The target is a LexA repressor DNA-binding domain-containing protein from Hyphomicrobiales.

Target sequence: MSQKSGTARPTGSHRFTQKQGQYLAFIHVYAHMFHQPPAEADMQRHFRVSPPSVHQMVLGLERDGLISRLPGVARSIAILVPPDELPILEWLNIDPS

Starting nanobody, numbered sequentially along the chain: QVQLVESGGGLVQPGGSLRLSCAASGFTLDGVNVLYVGWFRQAPGQGLEAVAAIISASGIAYYADSVKGRFTISRDNSKNTLYLQMNSLRAEDTAVYYCAAGIYDSSTNYRLDEYWGQGTLVTVSS

Predicted complex (target, then binder):
């Protein structure tokens, strides 16, 4: 069940924000399908956001210990969150908050 | 009962085109619990390779790098059929092509069930 608090980090919050969870879910699903992580361009297209927005999200995920990656190496993202802790990927209504 | 039935494979010259079809029954291709629908292929002596997929119900398509610009995945929801248009075919595209779907079952605590078609052979040879 998705969080409905309306803030990025409500009291008693998830390990990650709702928006972060959607990125993690997408990365997981993409890697399941294609046996490699998505490139940032794949995330730009899926979430319909600009390249700088995706890059800042990727840096934030890394900073928060939710992924690892090799800087400068495409498709090097590895999820550090167990799959059973990931939210279900929502196809249309990704809330920025 | 979920079923996927592929058709449209055959022998084609390099540079030629084919359109594969995958008729789905027992679920709708754009259903809210459908995580992905897509095409995989397996060349002789090789493992399975994802070719193209629609991830989530949004209809947004994703492609393996090896087929980008040459292949187009699409679905026709009125016919509940998934397609793969293959243009500019190359010898390395020779494989058995499978239609597949990943479907969440909310009644089983969101277990993902994967369904596969029987496969259709595509041979690209001069």
């Amino acid at each position: 069940m998705s969080q409905k608090s309306g803030t990025a980090r409500p009291t008693g919050s998830h390990r990650f924000t709702q928006k972060q969870g959607q990125y993690l879910a997408f990365i997981h699903v993409y890697a399941h399908m294609f046996h490699q992580p998505p490139a940032e361009a794949d995330m730009q297209r899926h979430f319909r956001v600009s390249p700088p927005s995706v890059h800042q999200m990727v840096l934030g995920l890394e900073r928060d210990g939710l992924i690892s990656r090799l800087p400068g190496v495409a498709r090097s993202i590895a999820i550090l969150v167990p799959p059973d802790e990931l939210p279900i990927l929502e196809w249309l209504n990704i809330d920025p908050s | 009962q979920v079923q996927l039935v592929e058709s449209g494979g055959g022998l084609v010259q390099p540079g030629g085109s084919l359109r594969l079809s995958c008729a789905a029954s027992g679920f709708t291709l754009d259903g809210v619990n459908v995580l992905y629908v897509g095409w995989f292929r397996q060349a002789p002596g090789q493992g399975l390779e994802a070719v193209a997929a629609i991830i989530s119900a949004s209809g947004i398509a994703y492609y393996a790098d090896s087929v980008k610009g040459r292949f187009t995945i699409s679905r026709d929801n009125s016919k509940n059929t998934l397609y793969l248009q293959m243009n500019s075919l190359r010898a390395e595209d020779t494989a058995v092509y499978y239609c597949a779907a990943g479907i969440y079952d909310s009644s089983t605590n969101y277990r993902l069930d994967e369904y596969w078609g029987q496969g259709t052979l595509v041979t690209v040879s001069s």

Binding has not been measured, and all structures and outcomes described here are computational predictions.

The L35T/A53F/S58F/A61Q form of the binder is predicted to grip the target less tightly than the starting design, which remains the template. In the template, Leu35 of CDR1 rests on target Val29. In CDR2, Ala53 grazes target Met33 and Phe34, Ser58 lies against Trp91, and the Ala61 backbone hydrogen-bonds to Arg45. The mutant cannot be placed reliably on the target. The larger CDR2 side chains may crowd the interface, but their effects cannot be separated from that of L35T.

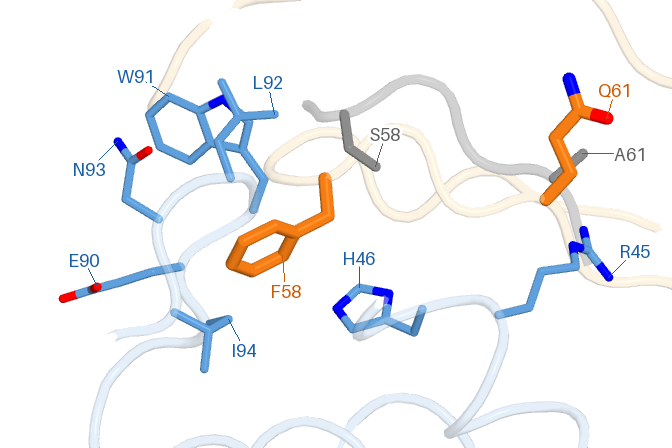
S58F/A61Q laid onto the template's pose, with old side chains in gray, new ones in orange and target residues, including Arg45, His46 and Trp91, in blue. Here and below, any dashes link polar atoms that lie close in one sampled model; the text counts only contacts that most of the models share.

Relative to the template, I55P/E114R weakens the modelled association and is not kept. Binder Ile55 originally contacts target Val29 and Tyr30, while Glu114 in CDR3 hydrogen-bonds to target His32. No dependable pose emerges for the mutant. Proline could distort CDR2, and arginine substitutes a positively charged hydrogen-bond donor for an acceptor, so either replacement might be responsible.

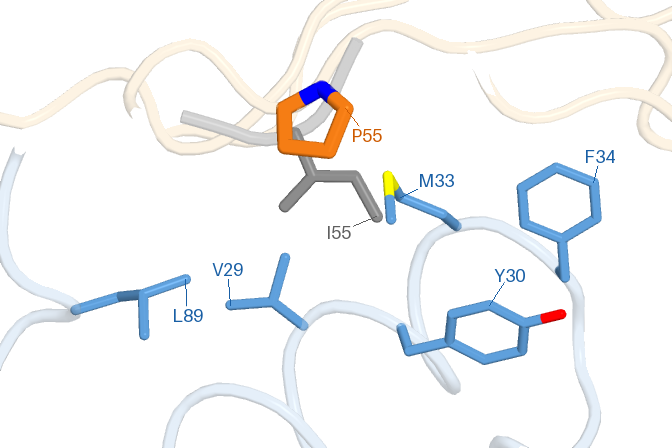
I55P beside target Val29, Tyr30, Met33 and Phe34.

Predicted affinity following S56I/E114Q decreases, leaving the template unchanged. Ser56 in the binder's CDR2 only brushes target His46 and Trp91, and glutamine retains the shape of Glu114 while removing its charge next to target His32. With the mutant's placement uncertain, the contacts do not reveal which change matters.

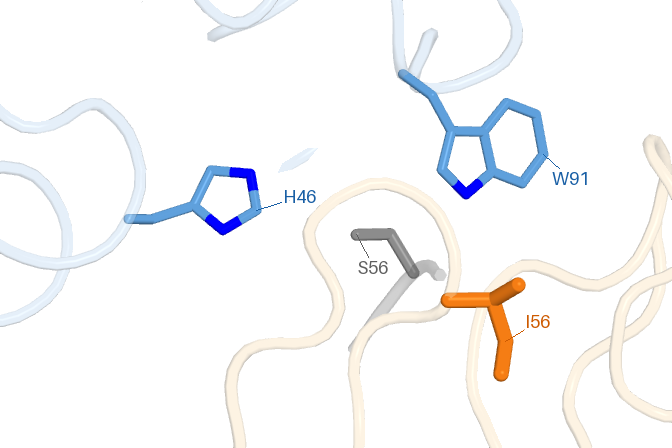
S56I beside target His46 and Trp91.

If the binder carries S56I/A57S, it is expected to bind less strongly, and the template again stands. Both CDR2 positions lie near target Trp91, which Ala57 contacts and Ser56 scarcely reaches. The mutant has no well-defined binding mode. It shares S56I with the preceding mutant, but neither tests that replacement alone.

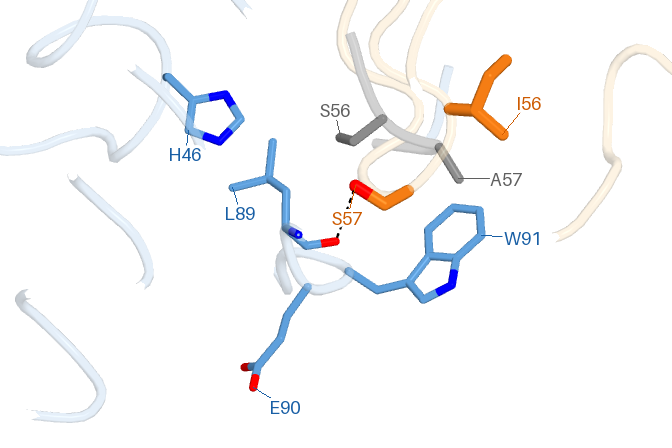
S56I/A57S near target His46, Leu89, Glu90 and Trp91.

The I55F/L112Y form is predicted to grip the target more tightly and becomes the template. Where binder Ile55 meets target Val29 and Tyr30, Phe55 also reaches Phe26, Met33, His46 and Leu89, suggesting that the ring better fills a largely hydrophobic hollow. Nearby, binder Ala57 gains a main-chain hydrogen bond with target Leu92. Binder Ser58 leaves Trp91 to contact and hydrogen-bond with target His46, which in turn loses its packing with binder Ile60 and its bond to Tyr62. In CDR3, Tyr112 only skims target His28, Val29 and His32, much as leucine skims His32. The contacts point toward Phe55, although its contribution is not isolated.

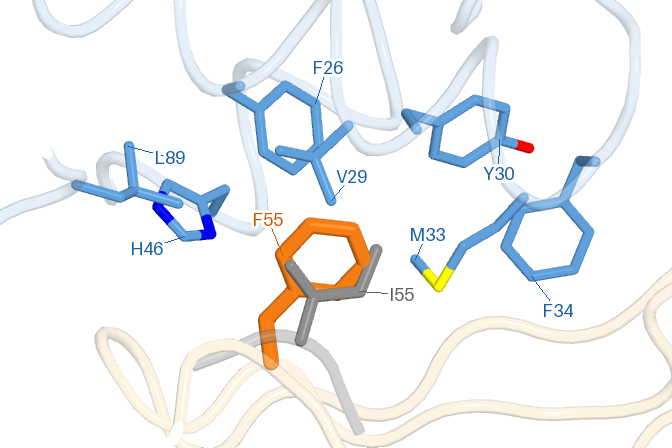
I55F among target Phe26, Val29, Tyr30, Met33, His46 and Leu89.

Relative to this template, V32Y/L35V strengthens the computed association, and both CDR1 replacements are carried forward. Binder Tyr32 lies against target Trp91 as valine does, though without valine's backbone hydrogen bond. Val35 keeps leucine's contact with target Val29 but gives up Leu89, and binder Ser56 draws back from Trp91. Since contacts are lost, the gain may reflect a better fit, with an aromatic ring against tryptophan and a compact side chain against Val29.

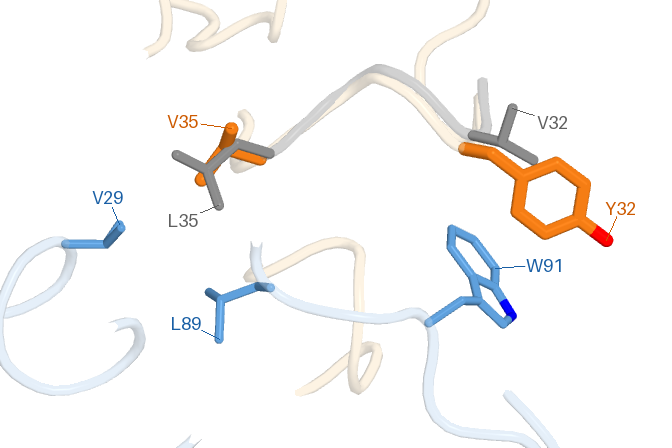
V32Y/L35V with target Val29, Leu89 and Trp91.

Following V35L/S58D, predicted affinity decreases sharply, and the mutant, which cannot be positioned with confidence, is discarded. Leucine at binder position 35, facing target Val29, is compatible with a defined pose in earlier templates. Suspicion therefore falls on Asp58, whose charge and larger size may disrupt the hydrogen bond from serine to target His46, although the reversion may also contribute.

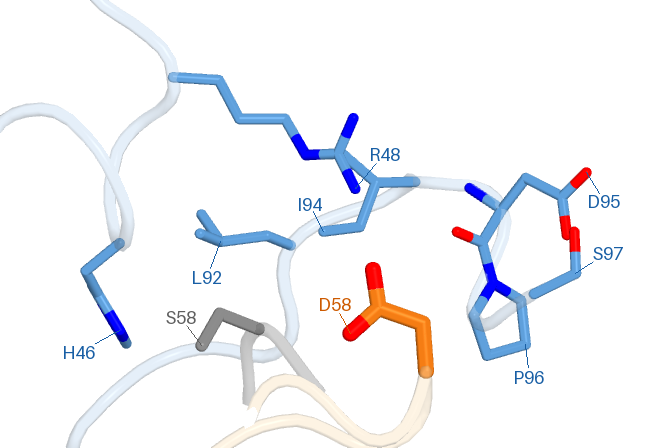
S58D laid onto the template's pose near target His46, Arg48 and Leu92.

With D30I/Y62T, the binder is expected to bind far less strongly, so neither replacement is kept. Position 30 in CDR1 is marginal to target Trp91 before and after. Binder Tyr62 in CDR2, however, lies against target Phe26, Tyr30, Phe34 and Asp42 and hydrogen-bonds to the backbone of Asp42 and His46. Threonine retains only the Tyr30 and Phe34 contacts, and binder Phe55 loses target Leu89. The likely explanation is that threonine is too short to span the aromatic cluster and deliver its hydroxyl to the backbone beyond.

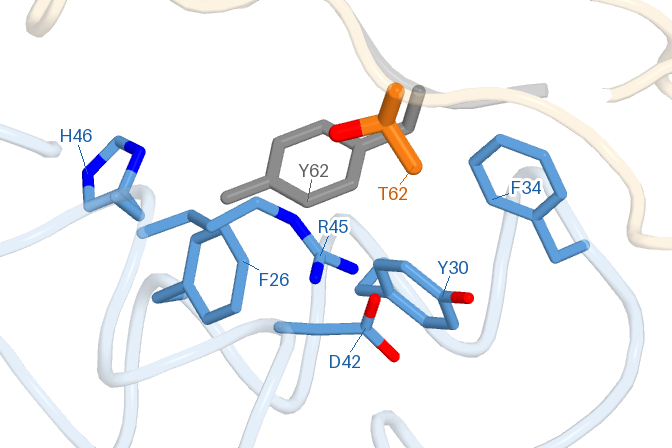
Y62T among target Phe26, Tyr30, Phe34, Asp42 and His46.

The Y62R/E114D form is predicted to grip far less tightly and is set aside. It yields no trustworthy pose, so any explanation rests on the template. Arginine at binder position 62 would bring a charge into the target's aromatic cluster, while aspartate at 114 may fall short of target His32, which glutamate both touches and hydrogen-bonds.

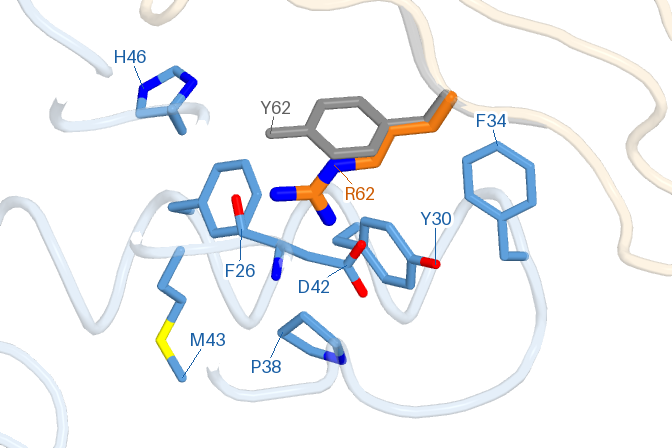
Y62R laid onto the template's pose among target Phe26, Tyr30, Phe34 and Asp42.

Compared with the template, S56V/S58Y greatly weakens the modelled association and is not adopted. Binder Ser56 has little contact with target Trp91, whereas Ser58 is hydrogen-bonded closely against His46. The mutant's contacts are unresolved. Phenylalanine, aspartate and tyrosine at position 58 all accompany the loss of a defined pose, suggesting a need for a small residue, though each comes with other replacements.

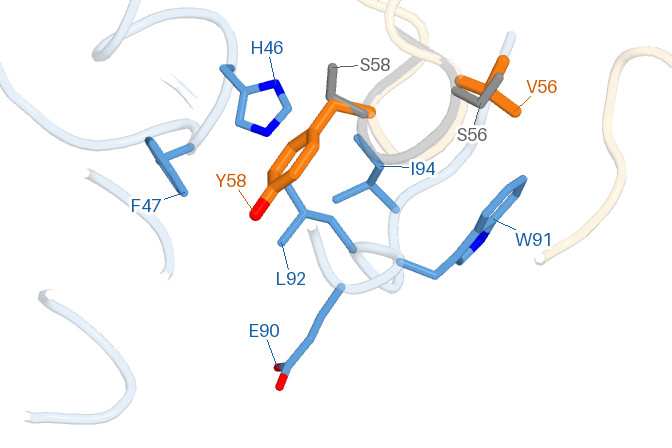
S56V/S58Y laid onto the template's pose near target His46, Phe47 and Trp91.

Computed affinity following Y104R/Y110R decreases markedly, and the template is retained. In the binder's CDR3, Arg104 preserves tyrosine's contact with target Ile88 and its hydrogen bond to the Leu89 backbone. Arg110 bonds to the backbone of target Leu86, where tyrosine merely grazes Pro83, Leu86 and Ile88. Binder Ala53 and Ala57 also gain packing against target Phe34 and Trp91, respectively. These contacts do not explain the decline.

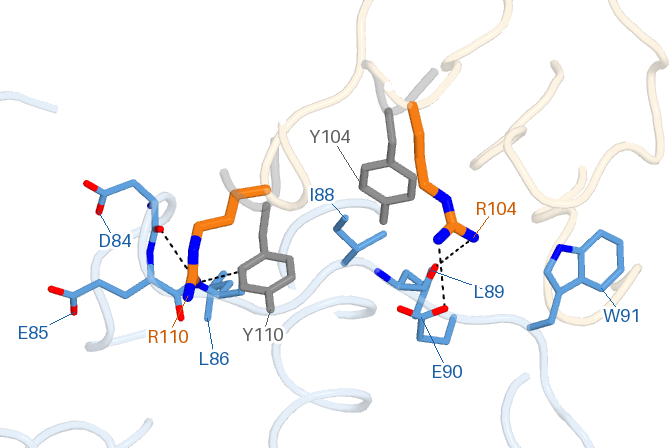
Y104R/Y110R beside target Leu86, Ile88 and Leu89.

If the binder receives S56I/A57S/I60V/Y110R, it is expected to bind far more strongly, and this mutant becomes the template. Binder Ile56 now packs against target Trp91, a suitable partner for a branched hydrocarbon, and Ala53 gains contact with target Phe34. Ser57 preserves the main-chain bond with target Leu92, Val60 stays against Arg45, and Arg110 makes no persistent contact. No single replacement can be credited. Notably, S56I/A57S lowers predicted affinity in the starting design, so its effect appears to depend on the accompanying replacements or on those acquired in between.

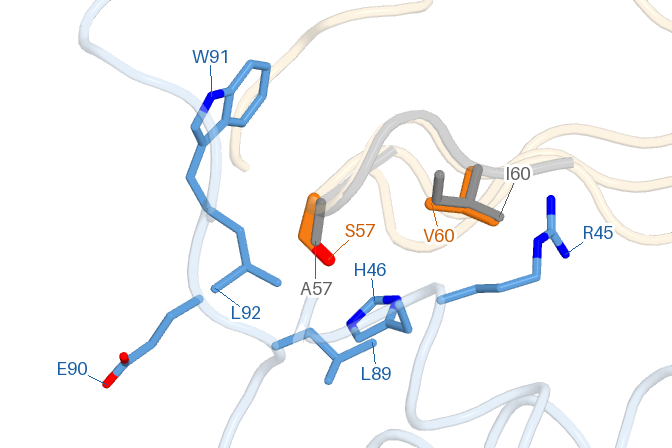
A57S/I60V with target Arg45, His46, Trp91 and Leu92.

The Y32F/V35W form is predicted to grip much less tightly than the new template and is dropped. Binder Phe32 still lies on target Trp91, adding a backbone hydrogen bond, and Trp35 still meets Val29. The losses occur elsewhere: framework Phe40 leaves target Met33, and the hydrogen bonds from binder Ala61 to target Arg45 and from binder Tyr104 to target Leu89 disappear. The bulky tryptophan may wedge the surfaces apart, although a role for the missing Tyr32 hydroxyl is not excluded.

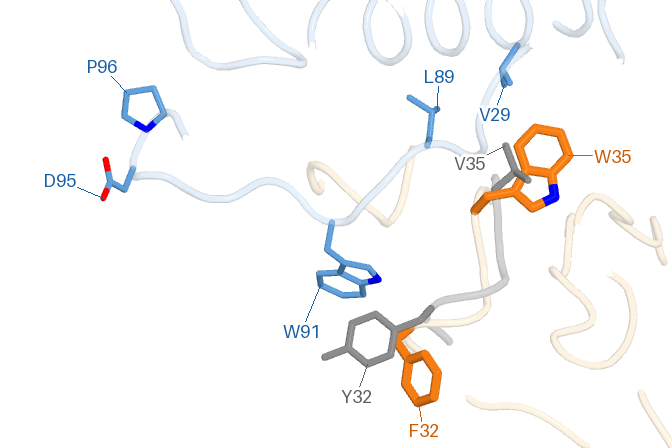
Y32F/V35W near target Val29, Leu89 and Trp91.

Relative to the template, A61K/Y112L substantially weakens the predicted association and is not carried forward. Binder Tyr112 has by now settled against target Val29 and His32, whereas leucine finds no stable contact. Lys61 keeps the backbone bond to target Arg45 but introduces a like charge nearby. Although binder Tyr32 gains a backbone bond to Trp91, Phe40 loses target Met33, Ala53 loses Phe34, and Tyr62 loses its bond to the His46 backbone. Either replacement could underlie this loosening.

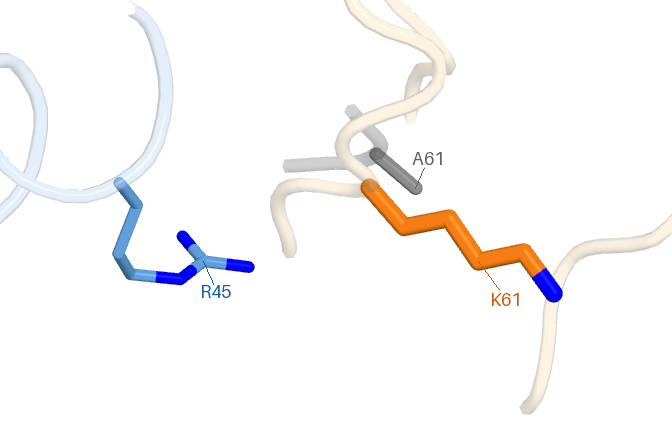
A61K beside target Arg45.

Following Y32V/I56W, modelled affinity falls steeply, and the template stays. Binder Tyr32 and Ile56 both rest on target Trp91, and the mutant alters the two together, leaving no credible pose. Since earlier templates accommodate Val32, crowding by Trp56 is a plausible cause, perhaps compounded by removal of the tyrosine ring.

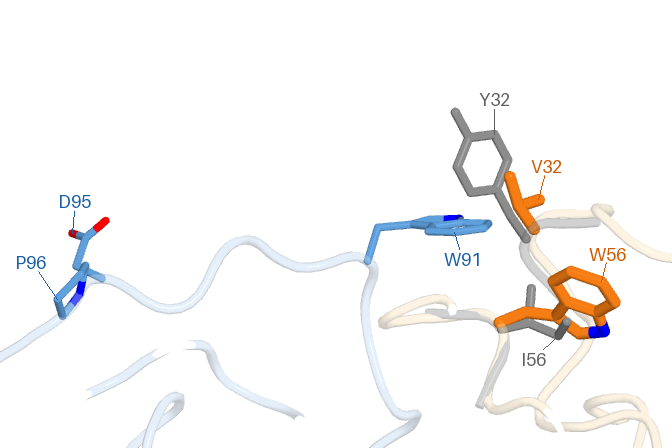
Y32V/I56W near target Trp91, Asp95 and Pro96.

A binder bearing S57I/Y104M is expected to bind less strongly and does not replace the template. Ile57 touches target Glu90 and Trp91 but lacks serine's main-chain bond with Leu92. Met104 keeps the contact with target Ile88 but has no hydroxyl to offer the Leu89 backbone. Binder Tyr32 and Ile56 also disengage from target Trp91, and Tyr112 from His32. The new packing apparently fails to compensate for these losses.

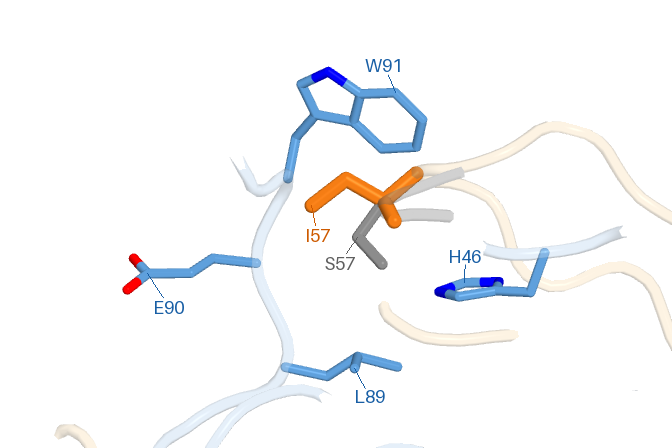
S57I with target His46, Leu89, Glu90 and Trp91.

The Y32K/Y112N form is predicted to grip the target less tightly and is not retained. Neither new side chain holds a lasting contact, whereas binder Tyr32 covers target Trp91 and Tyr112 covers Val29 and His32. The bond from binder Tyr104 to the target Leu89 backbone is lost as well. Broad rings seem to suit these surfaces better than flexible or small polar groups.

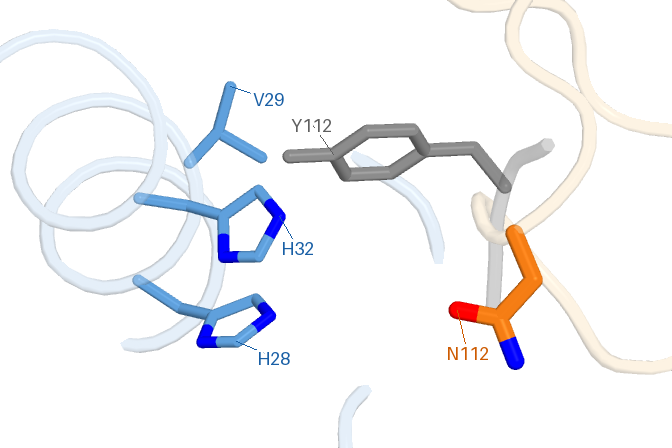
Y112N beside target His28, Val29 and His32.

The best design overall is V32Y/L35V/I55F/S56I/A57S/I60V/Y110R/L112Y, which has a confidently modelled interface and is predicted to bind far more strongly than the starting nanobody.

Its sequence is: QVQLVESGGGLVQPGGSLRLSCAASGFTLDGYNVVYVGWFRQAPGQGLEAVAAIFISSGVAYYADSVKGRFTISRDNSKNTLYLQMNSLRAEDTAVYYCAAGIYDSSTNRRYDEYWGQGTLVTVSS

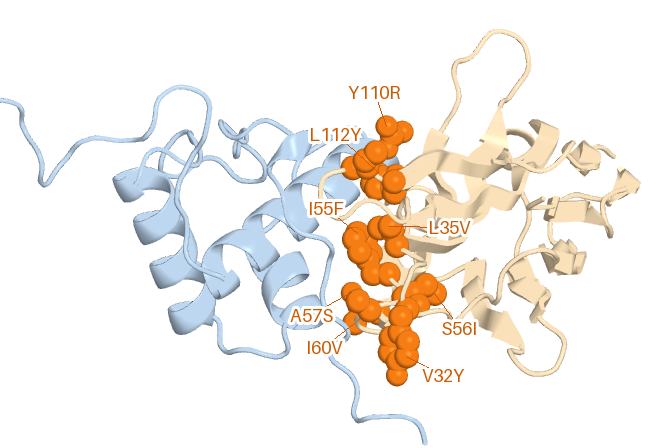
The final complex, with the target in pale blue, the binder in pale orange and side chains that differ from the start as orange spheres.

Taken together, the predictions favor an interface centred on aromatic residues in CDR2, with the caveat that every replacement is tested alongside others. Binder Phe55 fills the hollow around target Phe26, Val29, Tyr30 and Met33, while Tyr62 spans the adjoining aromatic cluster and bonds to the target backbone. Their neighbours appear best kept small: Ala53 against target Met33 and Phe34, Ser57 paired with the Leu92 backbone, Ser58 at His46, and Val60 and Ala61 at Arg45. Around this core, the favored binder places Tyr32 and Ile56 on target Trp91, a compact Val35 on Val29, Tyr104 at Ile88 and Leu89, and Tyr112 and Glu114 at His32, while its Tyr36, Phe40 and Ala50 cover target Met33 and Phe34.

The predictions disfavor designs that put bulky residues at binder positions 35, 57 or 58 or tryptophan at 56, that remove the rings at 32, 62, 104 or 112, or that replace Ala61 or Glu114. Added hydrophobic bulk appears useful where the target has room for it and the surrounding backbone hydrogen bonds are largely preserved.